The target was a DUF1488 domain-containing protein from Alphaproteobacteria.

Target sequence: METGTGAAGTGDGQPVWRQDIEALAFRPPGHDGRCAVHRLAFRTLIGGGQPPAAAECLAYFRLHRPAFERAAADKIARRGLPPDASLHLTSRDVGRAMTAEATDTGTAGAGAGRRVN

Starting nanobody, numbered sequentially along the chain: QVQLQESGGGLVQAGGSLRLSCTYSGQIFSNAAMGWFRQAPGKERETVATIIGREDSTQYADAVKGRFTISRDNAKDTVYLEMNSLKPEDTAVYYCASLKPLRGGRVRFNWGQGTQVTVSS

Co-folded model of the target and the binder:
Amino acid sequence: METGTGAAGTGDGQPVWRQDIEALAFRPPGHDGRCAVHRLAFRTLIGGGQPPAAAECLAYFRLHRPAFERAAADKIARRGLPPDASLHLTSRDVGRAMTAEATDTGTAGAGAGRRVN
Amino acid sequence: QVQLQESGGGLVQAGGSLRLSCTYSGQIFSNAAMGWFRQAPGKERETVATIIGREDSTQYADAVKGRFTISRDNAKDTVYLEMNSLKPEDTAVYYCASLKPLRGGRVRFNWGQGTQVTVSS
Repeated sequence: METGTGAAGTGDGQPVWRQDIEALAFRPPGHDGRCAVHRLAFRTLIGGGQPPAAAECLAYFRLHRPAFERAAADKIARRGLPPDASLHLTSRDVGRAMTAEATDTGTAGAGAGRRVN
Repeated sequence: QVQLQESGGGLVQAGGSLRLSCTYSGQIFSNAAMGWFRQAPGKERETVATIIGREDSTQYADAVKGRFTISRDNAKDTVYLEMNSLKPEDTAVYYCASLKPLRGGRVRFNWGQGTQVTVSS
């Protein structure tokens, strides 16, 4: 699937499950390298106690895609990563971005709330 | 608790169409994320389509884009998957699921039992 100019942006940024590394891979907007999110990071984010299936990780990503994209952008900036660098996100990276997304948009709906203790 | 029941599966020729239905009962947020997933023999379950929020924002797997449409009718407590231009590679058990947001970005998945779709050449 092609969108945009192809030089940057979200044109081919569909998430892909990488079985070989047990992770979801996506291309952050405006970045040439791939970002990976390991199954165990999704386990922490989803909070079900069991390692989630690939389909659950993909569905969760789609539900919270802006937070994953923000997390990637923030990490790229913080680390000064070159445009083609690979990176990974931890649950902490994504969780921080979710807090920032909720604050900026003022949402009470999808993804809002505190962790269960 | 949420219970989900799929229906509308069956055997169809390539190029044909089917509409799957997923009727839900129990407490679901009006903005609940719902989705259709599928699992072919020997493969992992994959996401087919999701519908999210009050605006019914939809997302589709690349393999089904332009052919499948997810929609929802809250008056009937039903989510649909309209499948057109079916191909043999669409053969799978199709599952409906709800994704209930919890605190802190957590999510509870509730799965249906599945309905078989078989597309013959």

All structures and outcomes here were computed, and none has been tested by experiment.

With I52L/R103Q/F109I, the starting binder was predicted to bind far less strongly. Binder I52 in CDR2 had rested against target L63, and F109 in CDR3 against target I46, E56 and A59, while R103 had no stable partner. The variant could not be placed reliably on the target. Removing the broad aromatic ring at 109 may have cost hydrophobic contact, but the mutations were not separated. The starting design remained the incumbent.

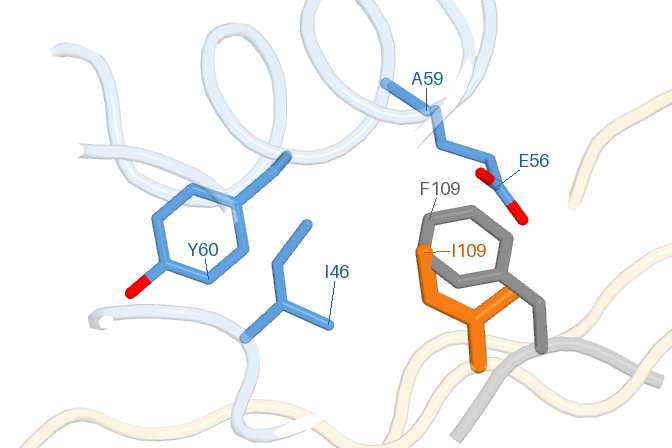
F109I beside target I46, E56, A59 and Y60, with the old side chain in gray, the new in orange and target residues in blue. Dashes in these pictures mark polar contacts in a single prediction; the description keeps to bonds found in a majority of the models.

The S30D/I52N/R103P variant's predicted affinity was far lower than the incumbent's, and it was dropped. No dependable binding mode emerged. Of the binder residues replaced, only I52 had held a steady contact. A polar asparagine would be a poor partner for target L63, although the new charge in CDR1 or the proline in CDR3 could also have contributed.

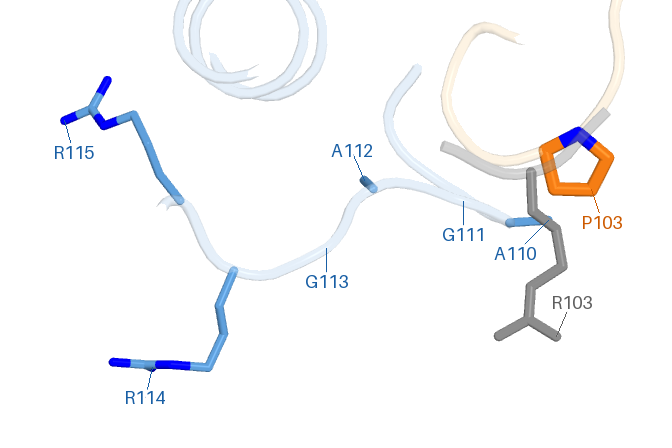
R103P with target residues A110 through R115.

Next, A33L/L99V raised predicted binding and gave a new incumbent. In CDR1, the small A33 had only grazed target L63, whereas leucine reached target A59 and R62. In CDR3, L99 had lain against target A59, and the shorter valine met target L63 instead. The two positions had roughly traded partners, perhaps fitting the helix surface better.

The binder also moved. Its framework residues F37, R45 and T47 gave up contacts with target A55 and A59, while CDR2 gathered around target R62. Binder T50 and S57 formed hydrogen bonds with that arginine, and I52 settled against it.

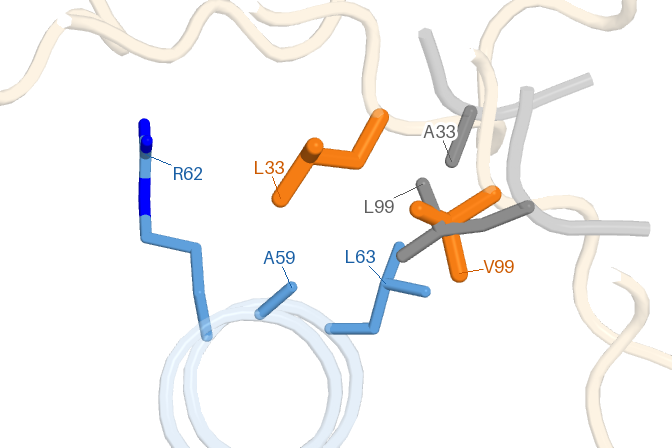
A33L/L99V with target A59, R62 and L63.

Once given F29S/G104Q/G105P, the binder was expected to bind more strongly, and this variant became the incumbent. Position 29 in CDR1 had no lasting contact before or after. In CDR3, G104 had been unengaged, but glutamine lay against target M98. Proline at 105 kept the glycine's backbone hydrogen bond to target Y60 and added contact with target L45 and M98. Framework W111 also hydrogen-bonded to target E56, as it had at the start. Replacing the glycines plausibly stiffened the loop while covering a hydrophobic patch, though no mutation could be credited individually.

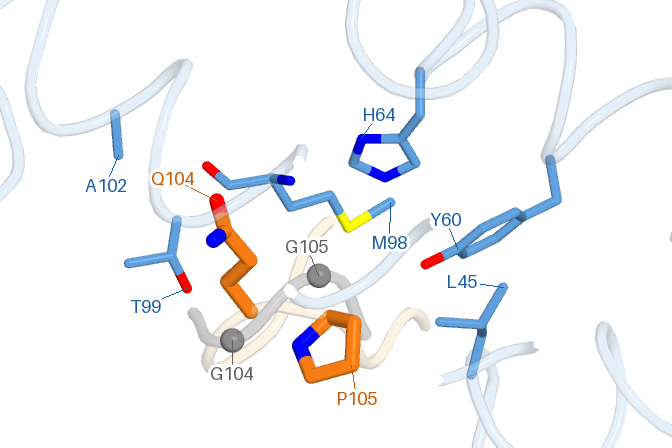
G104Q/G105P with target L45, Y60, H64, M98, T99 and A102.

For I52D/V107Y, modelled affinity fell far below the incumbent's, so neither mutation was kept. Binder I52 had touched target R62 and L63, and V107 in CDR3 had sat against target I46 and Y60. The new complex was too uncertain to read. Aspartate might in principle pair with the arginine, but it would put a charge beside a leucine, and tyrosine may have been too large for the valine's place.

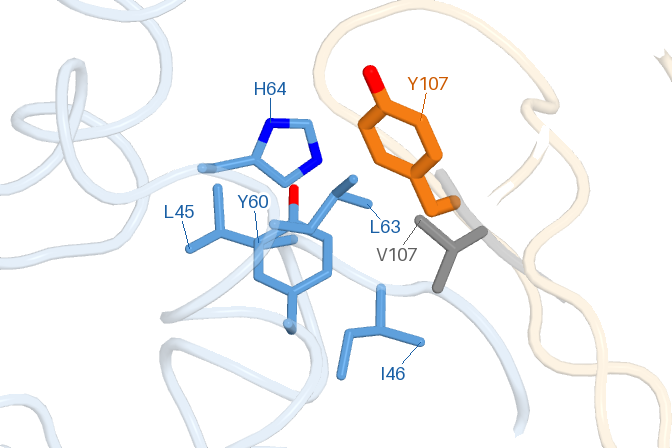
V107Y with target L45, I46, Y60, L63 and H64.

In the following variant, E55G/K100R/R103G lowered computed binding and was set aside. None of these binder positions, 55 in CDR2 and the others in CDR3, held a steady target contact before or after. Even so, the binder changed position and I52 lost target L63. The effect was presumably indirect, through loop shape or flexibility.

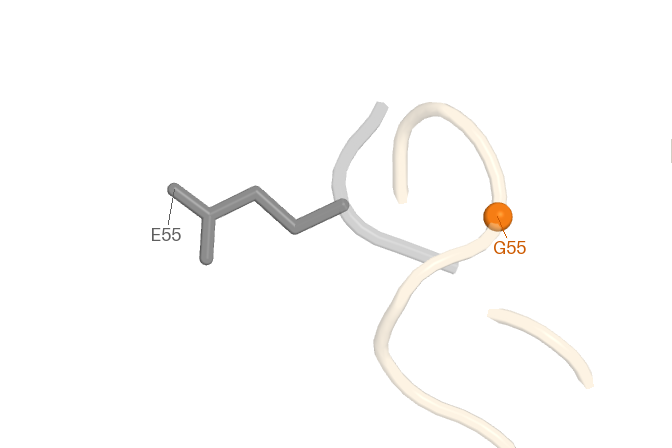
E55G, with the old binder laid onto the new pose and no target residue close enough to draw.

Carrying T50G/I52L/F109M, the binder was predicted to bind far less strongly, and the incumbent stood. No credible arrangement was found for the complex. Glycine removed the hydroxyl with which binder T50 could hydrogen-bond to target R62. Leucine changed the branching of the side chain beside target R62 and L63, and flexible methionine replaced the ring that had covered target I46, E56 and A59. Any of these could have mattered.

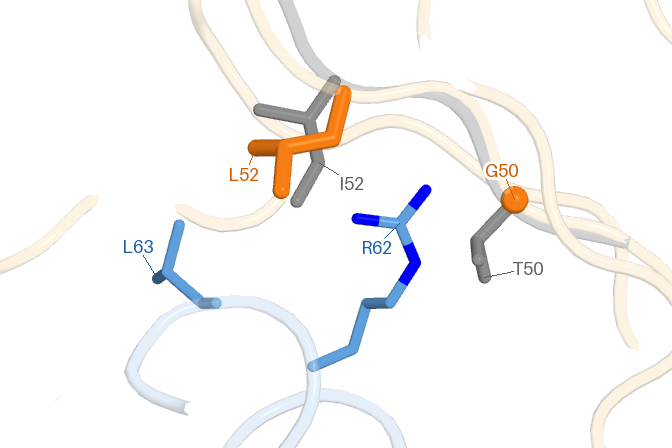
T50G/I52L near target R62 and L63, with the variant laid onto the earlier design's pose.

The I52M/P105L/F109R variant's expected affinity was also far lower, and it was discarded without a reliable placement. Binder P105 had fitted against target L45 and M98, and leucine kept the hydrophobic character but not the backbone constraint. Arginine at 109 might have reached target E56, yet it brought charge to the nonpolar target I46 and A59. Methionine meanwhile reshaped the contact with target R62 and L63 at position 52.

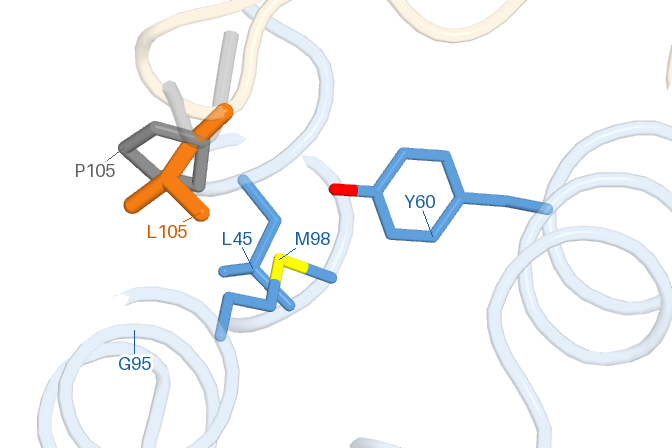
P105L with target L45, Y60, G95 and M98.

Introducing T50W/Q59W/P105I sharply lowered predicted binding, leaving the incumbent in place. Binder T50 and Q59, both in CDR2, had hydrogen-bonded to target R62. Tryptophan can stack against arginine, but its ring nitrogen donates hydrogen bonds, whereas arginine needs acceptors. Two large rings may also have crowded the site, and isoleucine removed the proline next to target L45 and M98. With no trustworthy model of the complex, these remained inferences.

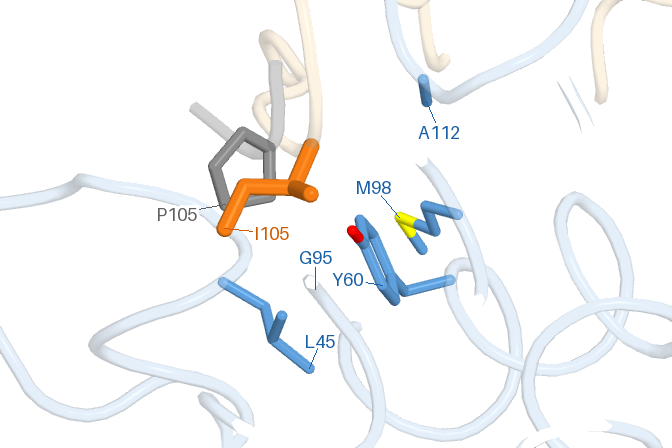
P105I with target L45, Y60, G95, M98 and A112.

After L33Y/T58G/R106Y, the binder was expected to bind far less strongly, and the mutations were not retained. Tyrosine at 33 met the same target residues as leucine, namely A59, R62 and L63. Glycine at 58 lost a faint contact with target R62. In CDR3, R106 had lain along target I46 and G47, but tyrosine turned to target T44 and L45.

The binder shifted, gaining backbone-directed hydrogen bonds from E44 to target A54 and from V107 to target L45, plus a contact between P105 and target G95. However, I52 left target L63, and S57 lost its backbone bond to target R62. The new contacts apparently did not make up for the disturbed fit.

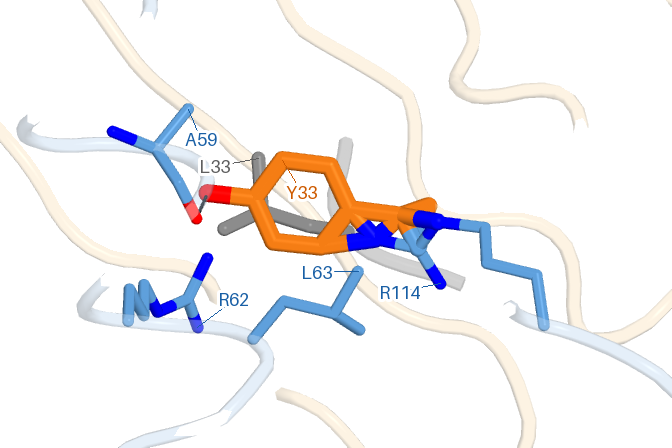
L33Y with target A59, R62, L63 and R114.

Compared with the incumbent, I52Q/E55D/Q104G had lower predicted affinity and was not adopted. Glutamine at 52 stayed against target R62 and hydrogen-bonded to its backbone, but no longer touched target L63. Position 55 remained unengaged, and glycine at 104 lost target M98. As the binder moved, its P101 reached target L63, while W111 lost its bond to target E56. The added polar contact seemed a poor exchange for these losses.

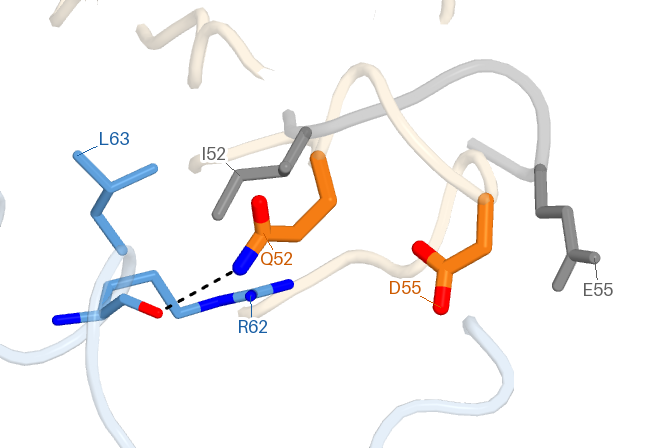
I52Q/E55D with target R62 and L63.

Here I52T/S57T/R106S reduced modelled binding, and the incumbent was kept. Binder I52 had touched target R62 and L63, and S57 had bonded to target R62 through both backbone and side chain. In the repositioned variant, neither threonine held a steady contact, so retaining a hydroxyl at 57 was not sufficient. S106 made a backbone-to-backbone bond with target L45 but lacked the arginine's contact with target I46 and G47, probably because it was too short.

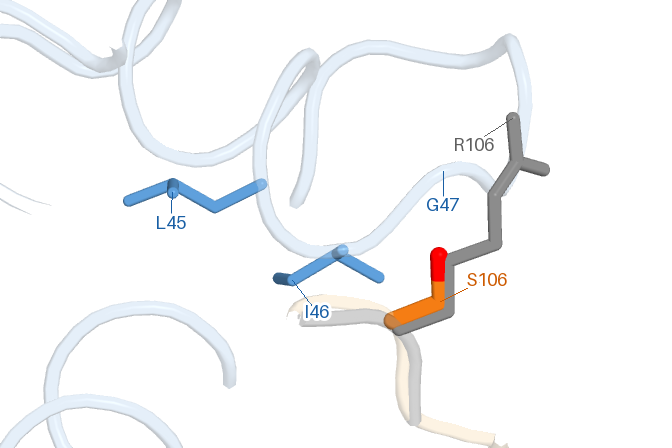
R106S with target L45, I46 and G47.

With L33F/P105Y, the binder was predicted to bind less strongly, so this pair was dropped too. Phenylalanine at 33 retained target A59, R62 and L63. Tyrosine at 105 kept the backbone bond to target Y60, touched target H64 and M98, and bonded to the M98 backbone, but gave up target L45. Binder E44 gained a bond to the backbone of target A54, while I52 lost target R62 and L63, and Q104 lost target M98. The larger rings may have held the binder in a position that pulled these neighbors away.

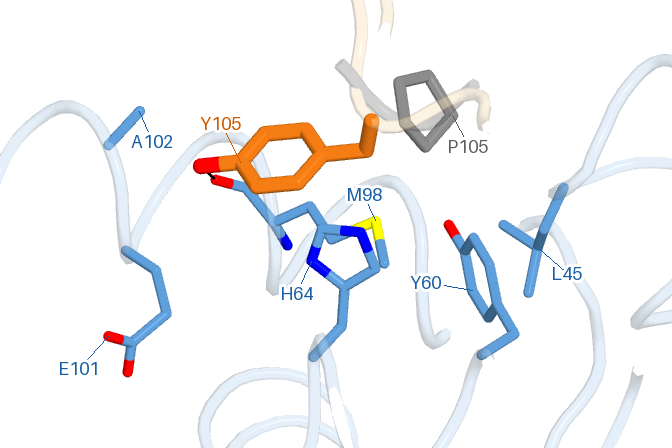
P105Y with target L45, Y60, H64, M98, E101 and A102.

The computed affinity of T50I/P105R/R106Y was far below the incumbent's, and the variant was rejected. Its position on the target could not be established. Isoleucine at 50 had no hydroxyl to offer target R62, arginine at 105 brought charge to the hydrophobic target L45 and M98, and tyrosine replaced the flexible chain beside target I46 and G47. Each was a plausible liability.

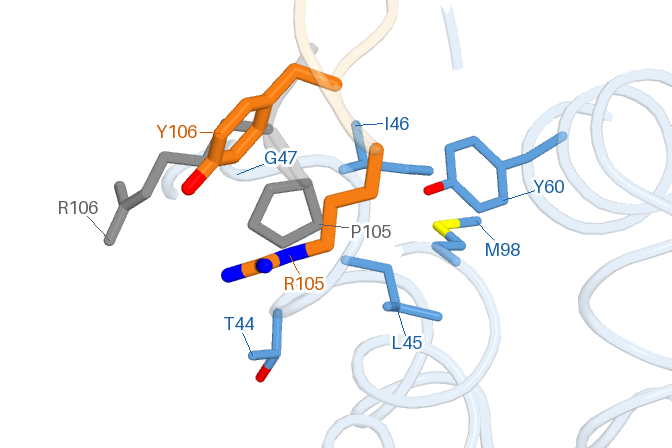
P105R/R106Y with target T44, L45, I46, G47, Y60 and M98.

Making T50S/Q59M/R106L greatly lowered predicted binding, and the incumbent was unchanged. Serine at 50 still bonded to target R62, now through its backbone as well. Methionine at 59 touched target P15 and R62 but lost the glutamine's hydrogen bond to the arginine. L106 only brushed target L45 and I46, and binder W111 lost its bond to target E56. These losses suggested a looser interface, though they did not fully explain so large a drop.

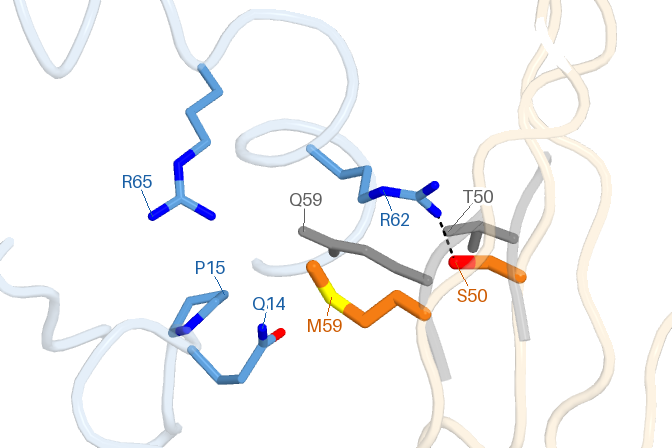
T50S/Q59M with target Q14, P15, R62 and R65.

When given A32P/E55G/R103G, the binder was expected to bind more strongly, and the variant became the incumbent. In CDR1, A32 had made no steady contact, whereas proline rested against target L63. Positions 55 and 103 remained unengaged, and the binder shifted so that I52 lost target L63. The same glycines and the same lost contact had appeared in the weaker E55G/K100R/R103G variant. That comparison suggested that P32 helped by covering the leucine, although the absence of K100R could also have mattered.

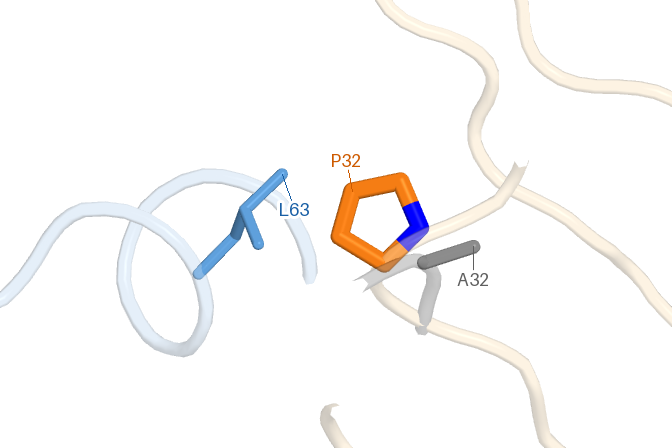
A32P with target L63.

This design was the best overall, with a confidently modelled interface and far stronger predicted binding than the starting nanobody. It carried F29S/A32P/A33L/E55G/L99V/R103G/G104Q/G105P.

Final sequence: QVQLQESGGGLVQAGGSLRLSCTYSGQISSNPLMGWFRQAPGKERETVATIIGRGDSTQYADAVKGRFTISRDNAKDTVYLEMNSLKPEDTAVYYCASVKPLGQPRVRFNWGQGTQVTVSS

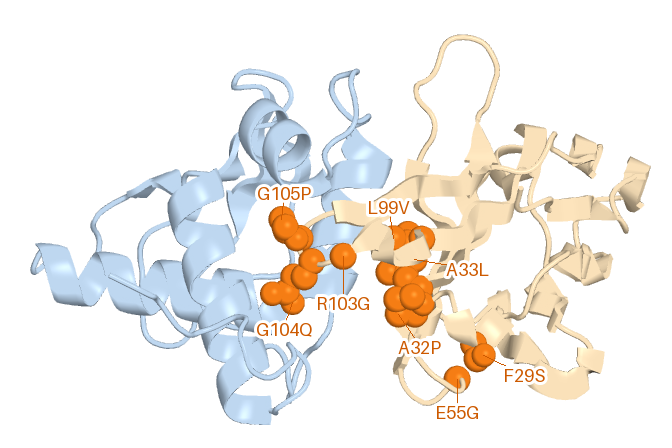
The final complex, with the target in pale blue, the binder in pale orange and side chains that differ from the start as orange spheres.

The predictions favored a binder that surrounded target R62 with hydrogen-bond acceptors and covered the nonpolar surface nearby. Binder T50, S57, Q59 and the T58 backbone supplied the bonds, with Q59 also reaching target Q14, while I52 lay against the arginine. Moderate-sized hydrophobic residues suited the same helix, with P32 on target L63 and L33 across target A59, R62 and L63.

In CDR3, the predictions favored Q104 against target M98, a compact P105 against target L45 with its backbone bonded to target Y60, and the long R106 along target I46 and G47. Small, branched V107 met target I46 and Y60 and bonded to the I46 backbone. Aromatic residues completed the interface, with F109 over target I46, E56 and A59, W111 bonded to target E56, and F37 against target A55.

The predictions disfavored aromatic rings at binder position 33, the loss of acceptors at 50 and 59, and every replacement tried for I52, P105, R106, V107 and F109. Since all of these came with other mutations, they were warnings about combinations and not verdicts on single residues.